Biochemist: The target is an N-acetyltransferase from Pseudomonadota: MQANRITLSAYDRDDVVATISIGLDSRSGLFVDALFSEELKSMRGPNRRVCEFTRLAIDEALRSKPVIAALFHTAYIHAHRIRGCTDLVVEVNPRHVKFYERMLGFHPFGSVREDPRVQAPATLLHLDLRHAEAQIAKYGGNLEHAARIRSLYPFFFSPREESGIELRLRAFD

The starting nanobody, numbered sequentially along its chain, is: QVQLQESGGGLVQAGGSLRLSCAASGNINLSDTAGWYRQAPGKEREFVAAIISSGITVYADSVKGRFTISRDNAKNTVYLQMNSLKPEDTAVYYCASRGPEYWGQGTQVTVSS

Structural biologist: The structures are computed, and every effect on binding comes from a calculated interface score rather than a measurement.

Biochemist: What does Glu101Gln do in the nanobody's CDR3?

Structural biologist: Glu101 only grazes the target's Arg102. Predicted affinity is essentially unchanged. The glutamine finds no lasting contact, so the charge seems to contribute little at this stage. The starting sequence remains the working design.

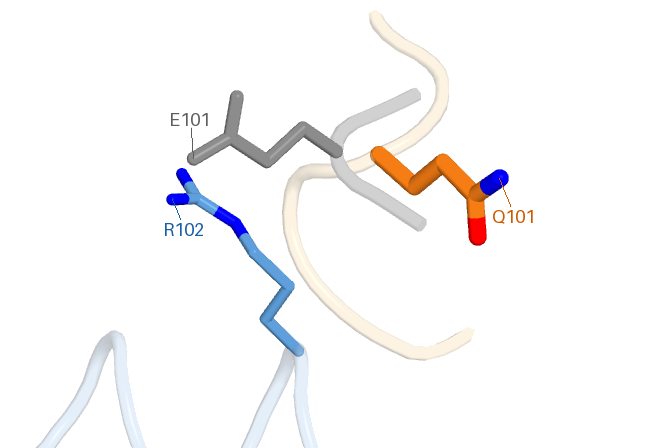
Glu101Gln near target Arg102, with the old side chain gray, the new one orange and target residues blue. In every panel, a dashed line is a polar contact in that particular model; some don't hold up in repeat predictions, and the text doesn't count them.

Biochemist: And Ala50Tyr, in CDR2?

Structural biologist: Ala50 lightly touches the target's His107 and Pro108. The variant is a far poorer predicted binder, with no reliable docked arrangement. There is probably too little room for an aromatic ring, and alanine stays.

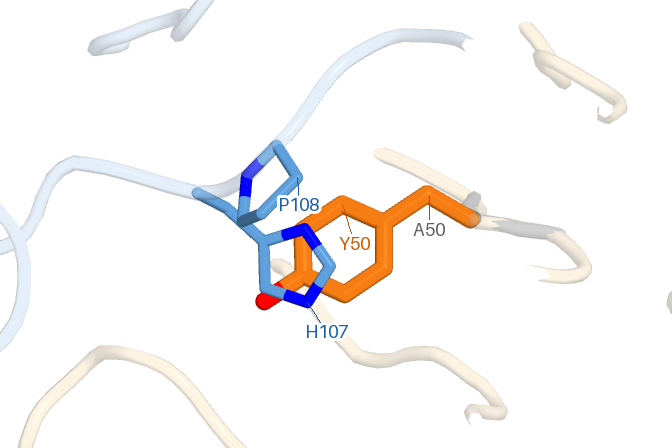
Ala50Tyr, overlaid on the earlier pose, with target His107 and Pro108.

Biochemist: What about Gly35Asp in CDR1 together with Ser54Ala in CDR2?

Structural biologist: Gly35 brushes the target's His107, and Ser54 its Arg48. The pair is far inferior by the score and is dropped. The complex cannot be modelled with confidence. Burying a carboxylate where glycine sat could be costly, but the two effects cannot be separated.

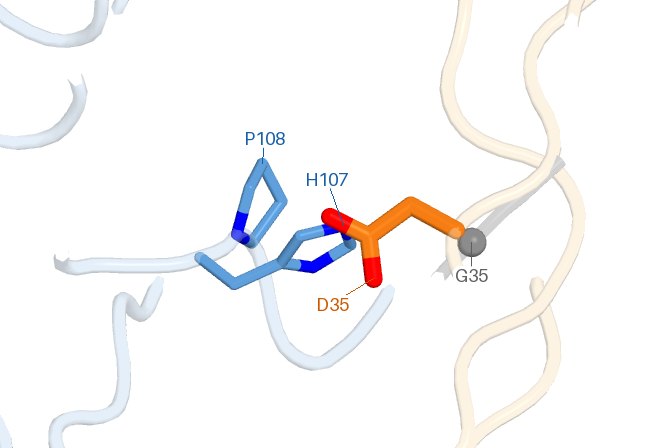
Gly35Asp, overlaid on the earlier pose, with target His107 and Pro108.

Biochemist: How does Asp32Asn fare in CDR1?

Structural biologist: Asp32 makes only glancing contact with the target's His131. Predicted affinity is much lower, and the binding position becomes uncertain. So slight a contact does not explain the loss. Aspartate is retained.

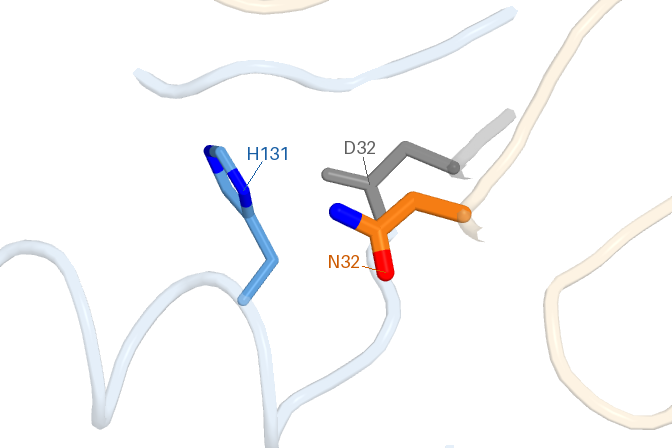
Asp32Asn beside target His131.

Biochemist: What happens with Arg98Gln in CDR3?

Structural biologist: Arg98 hydrogen-bonds to the backbone of the target's Gly105 and rests against that residue and His131. The variant is expected to be a weaker binder, so it is set aside. No dependable pose emerges; the shorter glutamine may lose arginine's contacts without supplying alternatives.

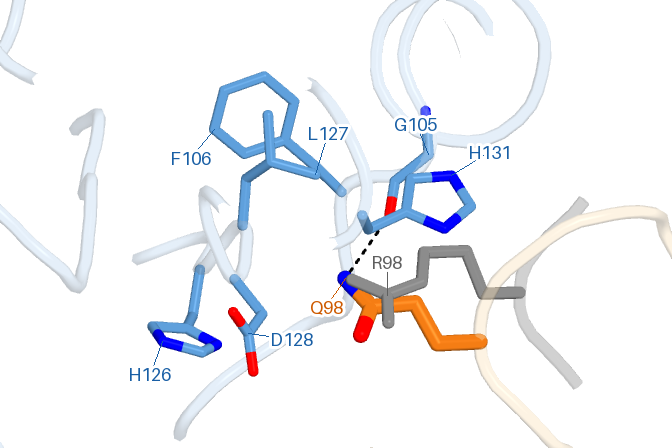
Arg98Gln with target Gly105, Phe106, Asp128 and His131.

Biochemist: Ile56Leu swaps one isomer for another in CDR2. What follows?

Structural biologist: Ile56 lies against the target's Ser42, Met43 and Phe109. Leucine gives a far poorer predicted binder with no settled placement. Both residues are hydrophobic, so the fit probably depends on shape, with isoleucine branching closer to the backbone. Isoleucine stays.

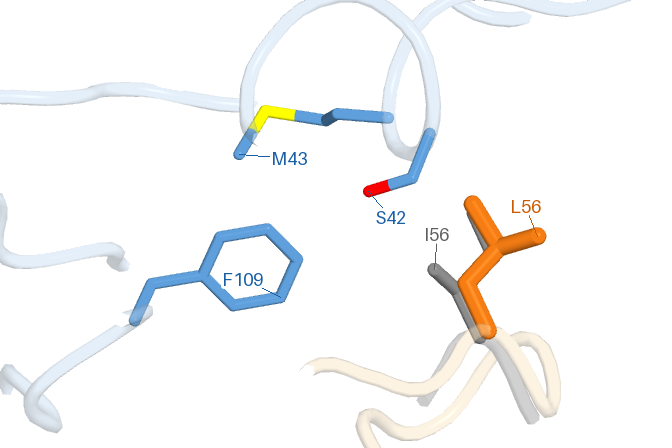
Ile56Leu against target Ser42, Met43 and Phe109.

Biochemist: And Ala50Gly with Ile52Leu, both in CDR2?

Structural biologist: Ala50 skims the target's His107 and Pro108, while Ile52 nestles against its Phe109 and His126. By the score, this pair is far inferior, and it is discarded. The docking is unreliable. Glycine might loosen the backbone, or leucine might fit badly; neither is isolated.

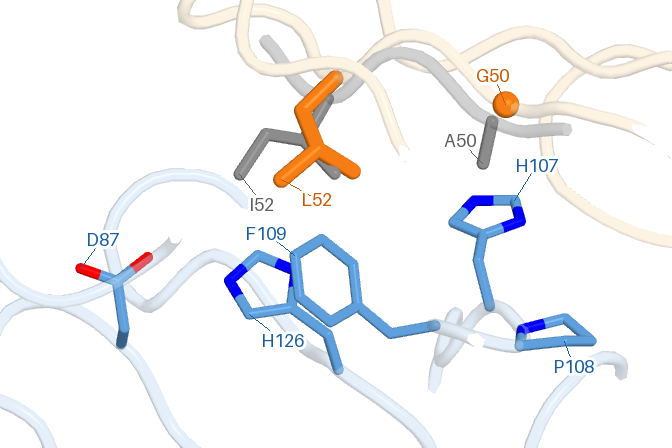
Ala50Gly and Ile52Leu with target His107, Pro108, Phe109 and His126.

Biochemist: What does Ala34Leu do in CDR1?

Structural biologist: Ala34 hardly touches the target's His107. Predicted affinity is far lower, with no trustworthy model of the complex. This side chain usually points into a nanobody's core, so extra bulk might distort the binding face, though the contacts cannot show that. Alanine remains.

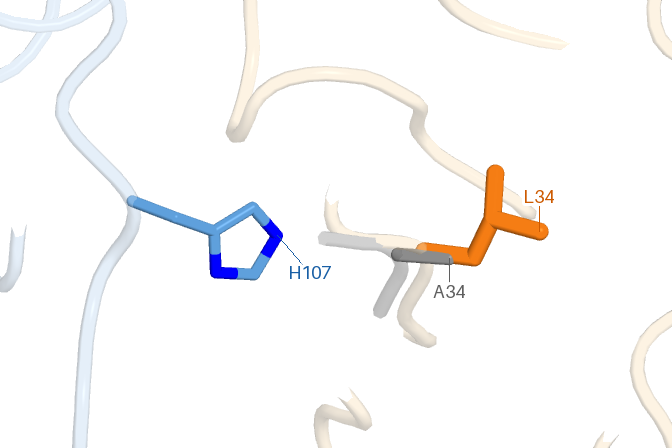
Ala34Leu, overlaid on the earlier pose, with target His107.

Biochemist: How about the CDR2 neighbours, Ile52Tyr and Ser53Ile?

Structural biologist: Ile52 contacts the target's Phe109 and His126, and Ser53 hydrogen-bonds to its Asp128. The variant is expected to be a much weaker binder and is not kept. Its placement is unresolved. Tyrosine may crowd the site, and isoleucine lacks serine's hydroxyl, so either could be responsible.

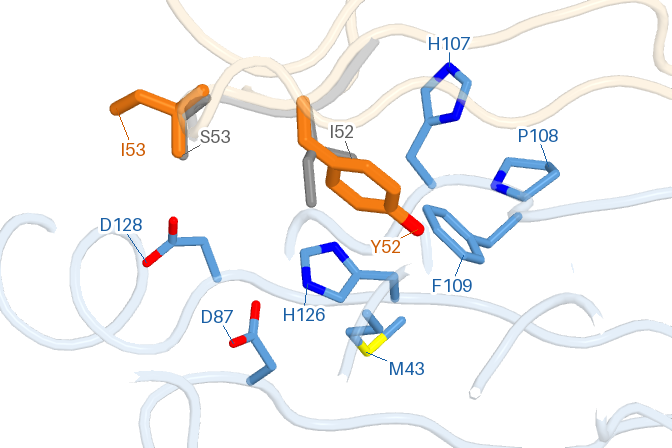
Ile52Tyr and Ser53Ile, overlaid on the earlier pose, with target Phe109, His126 and Asp128.

Biochemist: What comes of Val58Met, also in CDR2?

Structural biologist: Val58 leans on the target's Phe109. Methionine is far inferior by the score, and no convincing pose is found. A longer side chain probably does not fit in this space. The working design is still the starting sequence.

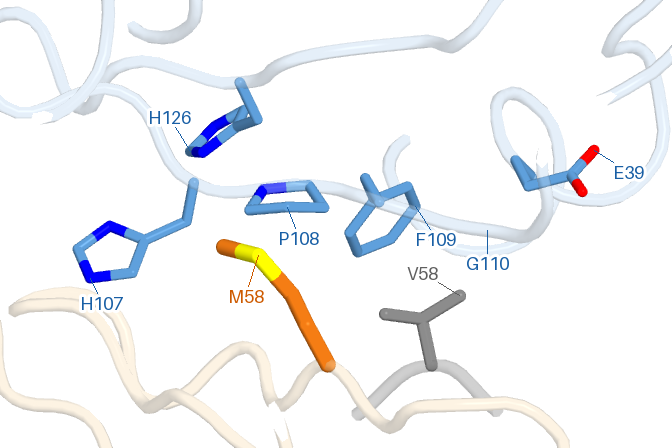
Val58Met with target Glu39, Phe109 and Gly110.

Biochemist: And Ser54Asp?

Structural biologist: Ser54 in CDR2 just reaches the target's Arg48. The variant is a far better predicted binder and becomes the working design. Asp54 forms a salt bridge with Arg48, which also gains hydrogen bonds from the binder's Ser53, including its backbone, and packing from Ile56. Ser53 loses its bond to target Asp128, and the binder's Arg98 loses its bond to target Gly105. The likely benefit is that a complementary charge anchors CDR2 around the arginine.

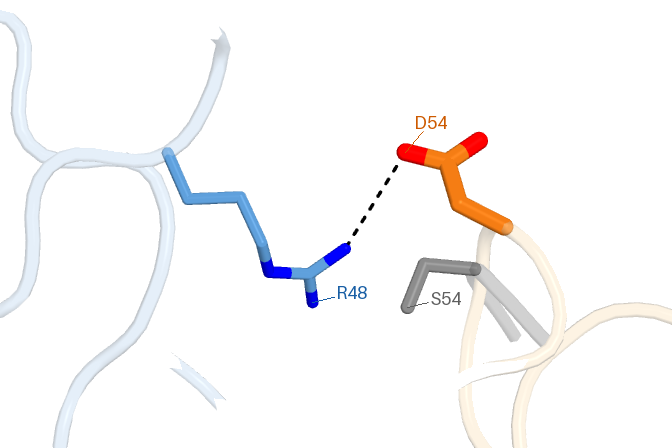
Ser54Asp beside target Arg48.

Biochemist: With Asp54 in place, what does Arg98Phe do?

Structural biologist: Arg98 now rests on the target's Gly105 and His131 and hydrogen-bonds to the latter. Predicted affinity is much lower, so arginine stays. The pose is uncertain; in this sequence, the ring apparently fails to make up for the lost polar contact.

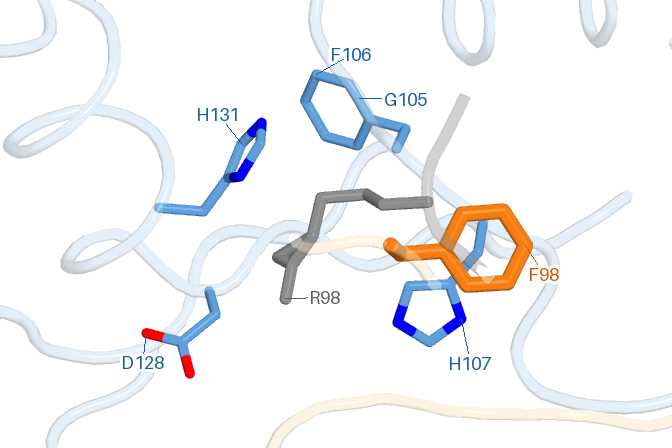
Arg98Phe with target Gly105, His107 and His131.

Biochemist: What about Ala96Leu with Arg98Leu in CDR3?

Structural biologist: Ala96 grazes the target's His107, and Arg98 has those same contacts with Gly105 and His131. This is a far poorer predicted binder, without a reliable pose, and it is dropped. Crowding at 96 and the lost hydrogen bond at 98 are both plausible causes.

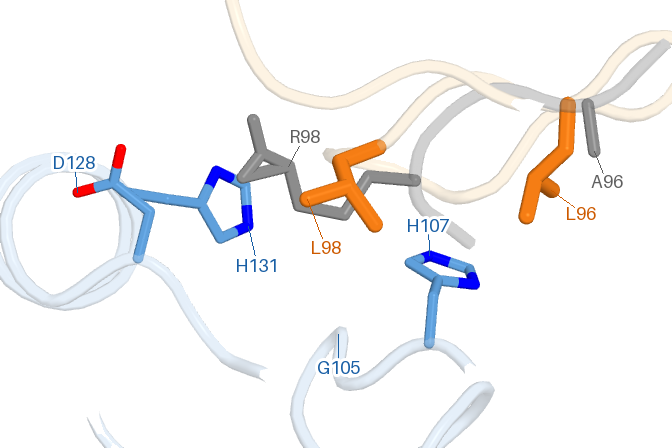
Ala96Leu and Arg98Leu with target Gly105, His107 and His131.

Biochemist: How does Val58Ala fare?

Structural biologist: Val58 still sits against the target's Phe109. Alanine is superior by the score and joins Asp54 in the working design. It keeps that contact, and the binder's Ala50 now packs against Phe109 too, although Ser53 loses its backbone bond to target Arg48. Taken with the methionine result, this suggests that a small side chain lets the surfaces settle closer.

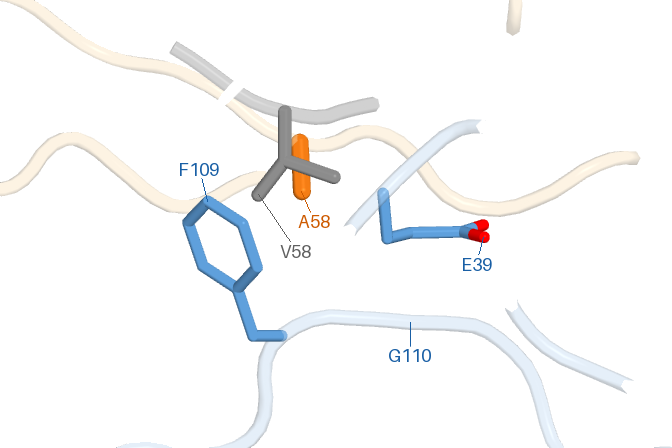
Val58Ala with target Glu39, Phe109 and Gly110.

Biochemist: And Ile52Arg?

Structural biologist: Ile52 packs against the target's Phe109 and His126. The variant is expected to be a much weaker binder, so isoleucine stays. Arg52 keeps those contacts, reaches target Met43 and forms a salt bridge with target Asp87, but it brings positive charge close to target Arg48. The binder's Ser53 loses its bond to Arg48, and Ile56 trades Met43 and Arg48 for Phe109. Disturbing that anchor probably outweighs the gains, which include a backbone bond from binder Gly35 to target His107.

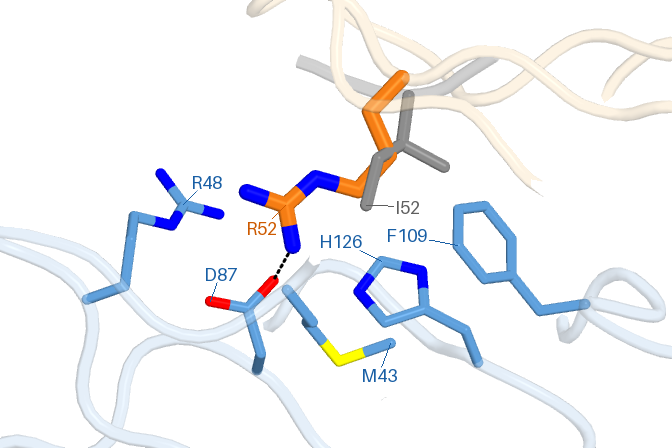
Ile52Arg with target Arg48, Asp87, Phe109 and His126.

Biochemist: What happens when Thr33Asn in CDR1 accompanies Arg98Phe?

Structural biologist: Thr33 lies on the target's His107, while Arg98 contacts its Gly105 and hydrogen-bonds to His131. Predicted affinity is higher, and both substitutions enter the working design. Asn33 still touches His107, and Phe98 packs against the target's Glu101, His107 and Pro108. The binder's Gly99 gains a backbone bond to His131, though its Tyr37 loses contact with His107 and the two chains' Glu101 residues come close.

Phe98 was unfavorable earlier, so its effect seems to depend on its surroundings. Asn33 may help the ring settle, but Ala58 has also arrived since then, and no single substitution can take the credit.

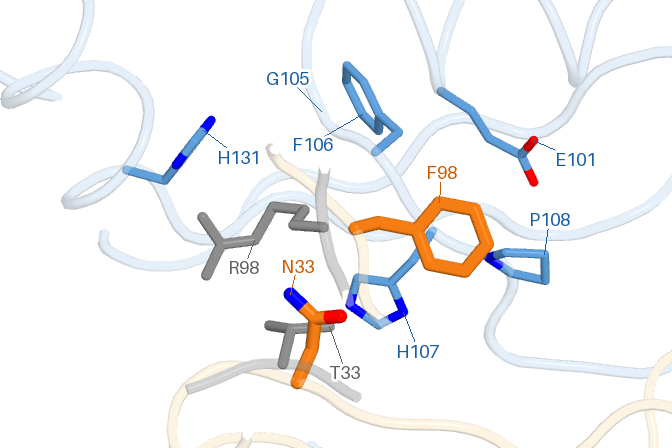
Thr33Asn and Arg98Phe with target Glu101, His107, Pro108 and His131.

Biochemist: What about Ile56Leu with Thr57Phe in CDR2?

Structural biologist: Ile56 now packs against the target's Ser42, Met43 and Arg48, and the backbone of Thr57 hydrogen-bonds to Ser42. The pair is far inferior by the score, has no dependable pose and is discarded. Leucine alone was already unfavorable, so this step says little about phenylalanine.

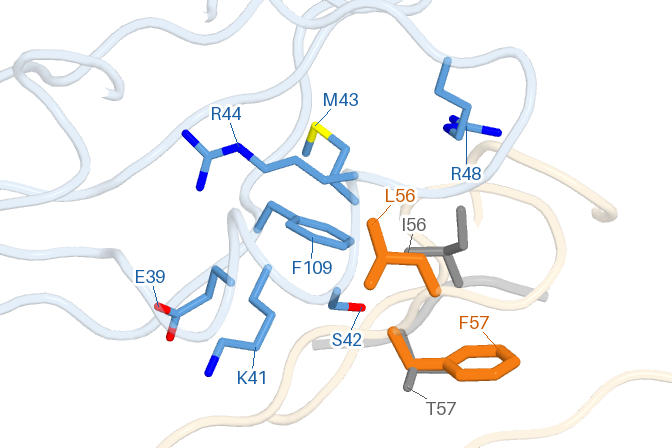
Ile56Leu and Thr57Phe, overlaid on the earlier pose, with target Ser42, Met43 and Arg48.

Biochemist: And Ile56Tyr?

Structural biologist: Ile56 has the same target partners, Ser42, Met43 and Arg48. Tyrosine makes a far poorer predicted binder that cannot be placed confidently. As with leucine, the site seems to need isoleucine's compact branched shape, and the working design is unchanged.

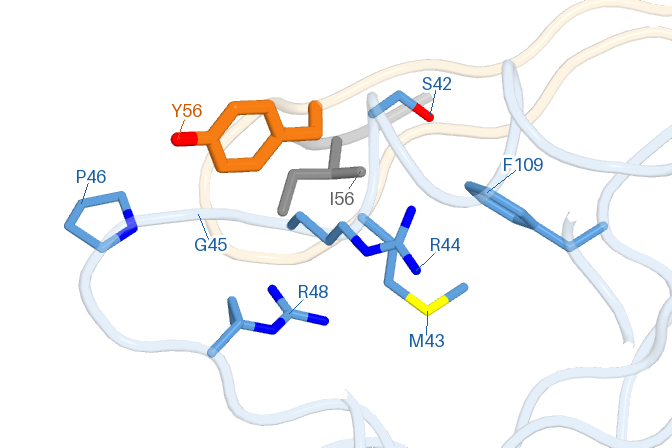
Ile56Tyr with target Ser42, Met43 and Arg48.

Biochemist: Which design comes out best overall?

Structural biologist: The one carrying Thr33Asn, Ser54Asp, Val58Ala and Arg98Phe. Its predicted affinity is far higher than at the start, and its interface is modelled with confidence.

Its sequence is: QVQLQESGGGLVQAGGSLRLSCAASGNINLSDNAGWYRQAPGKEREFVAAIISDGITAYADSVKGRFTISRDNAKNTVYLQMNSLKPEDTAVYYCASFGPEYWGQGTQVTVSS

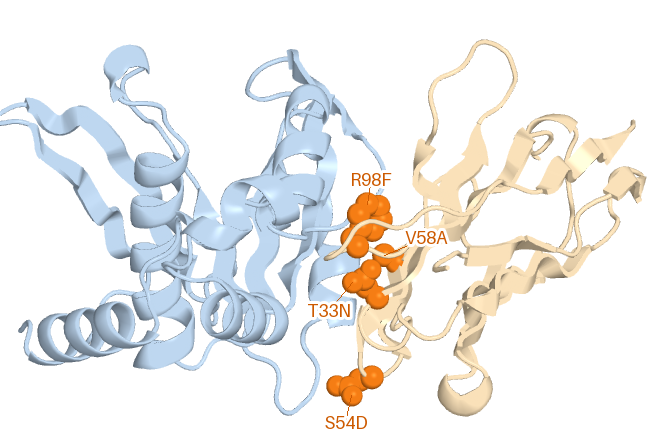
The final complex, with the target pale blue, the binder pale orange and side chains that differ from the start as orange spheres.

Biochemist: So what does this target want from a binder?

Structural biologist: The predictions favor close packing along the target loop from His107 to Gly110. The binder covers it with Asn33, framework residues Tyr37 and Phe47, and Ala50, Ile52, Ala58 and Phe98. Small side chains suit 50 and 58, isoleucine suits 52, and phenylalanine at 98 is favored only in the design that also has Asn33 and Ala58.

They also favor an anchor on target Arg48: an acid at binder position 54, a hydrogen-bonding serine at 53 and isoleucine at 56, which also packs on target Ser42 and Met43.

Around these, the binder's Asp61 forms a salt bridge with target Arg113, its Lys64 with Glu38 and Glu39, and its Glu101 with Lys98 and Arg102. Each also has a like charge nearby, and their value in the final design is untested.

The predictions disfavor added bulk at binder positions 34, 50 and 58, leucine or tyrosine at 56, asparagine in place of Asp32, and a positive charge at 52 beside the target's Arg48.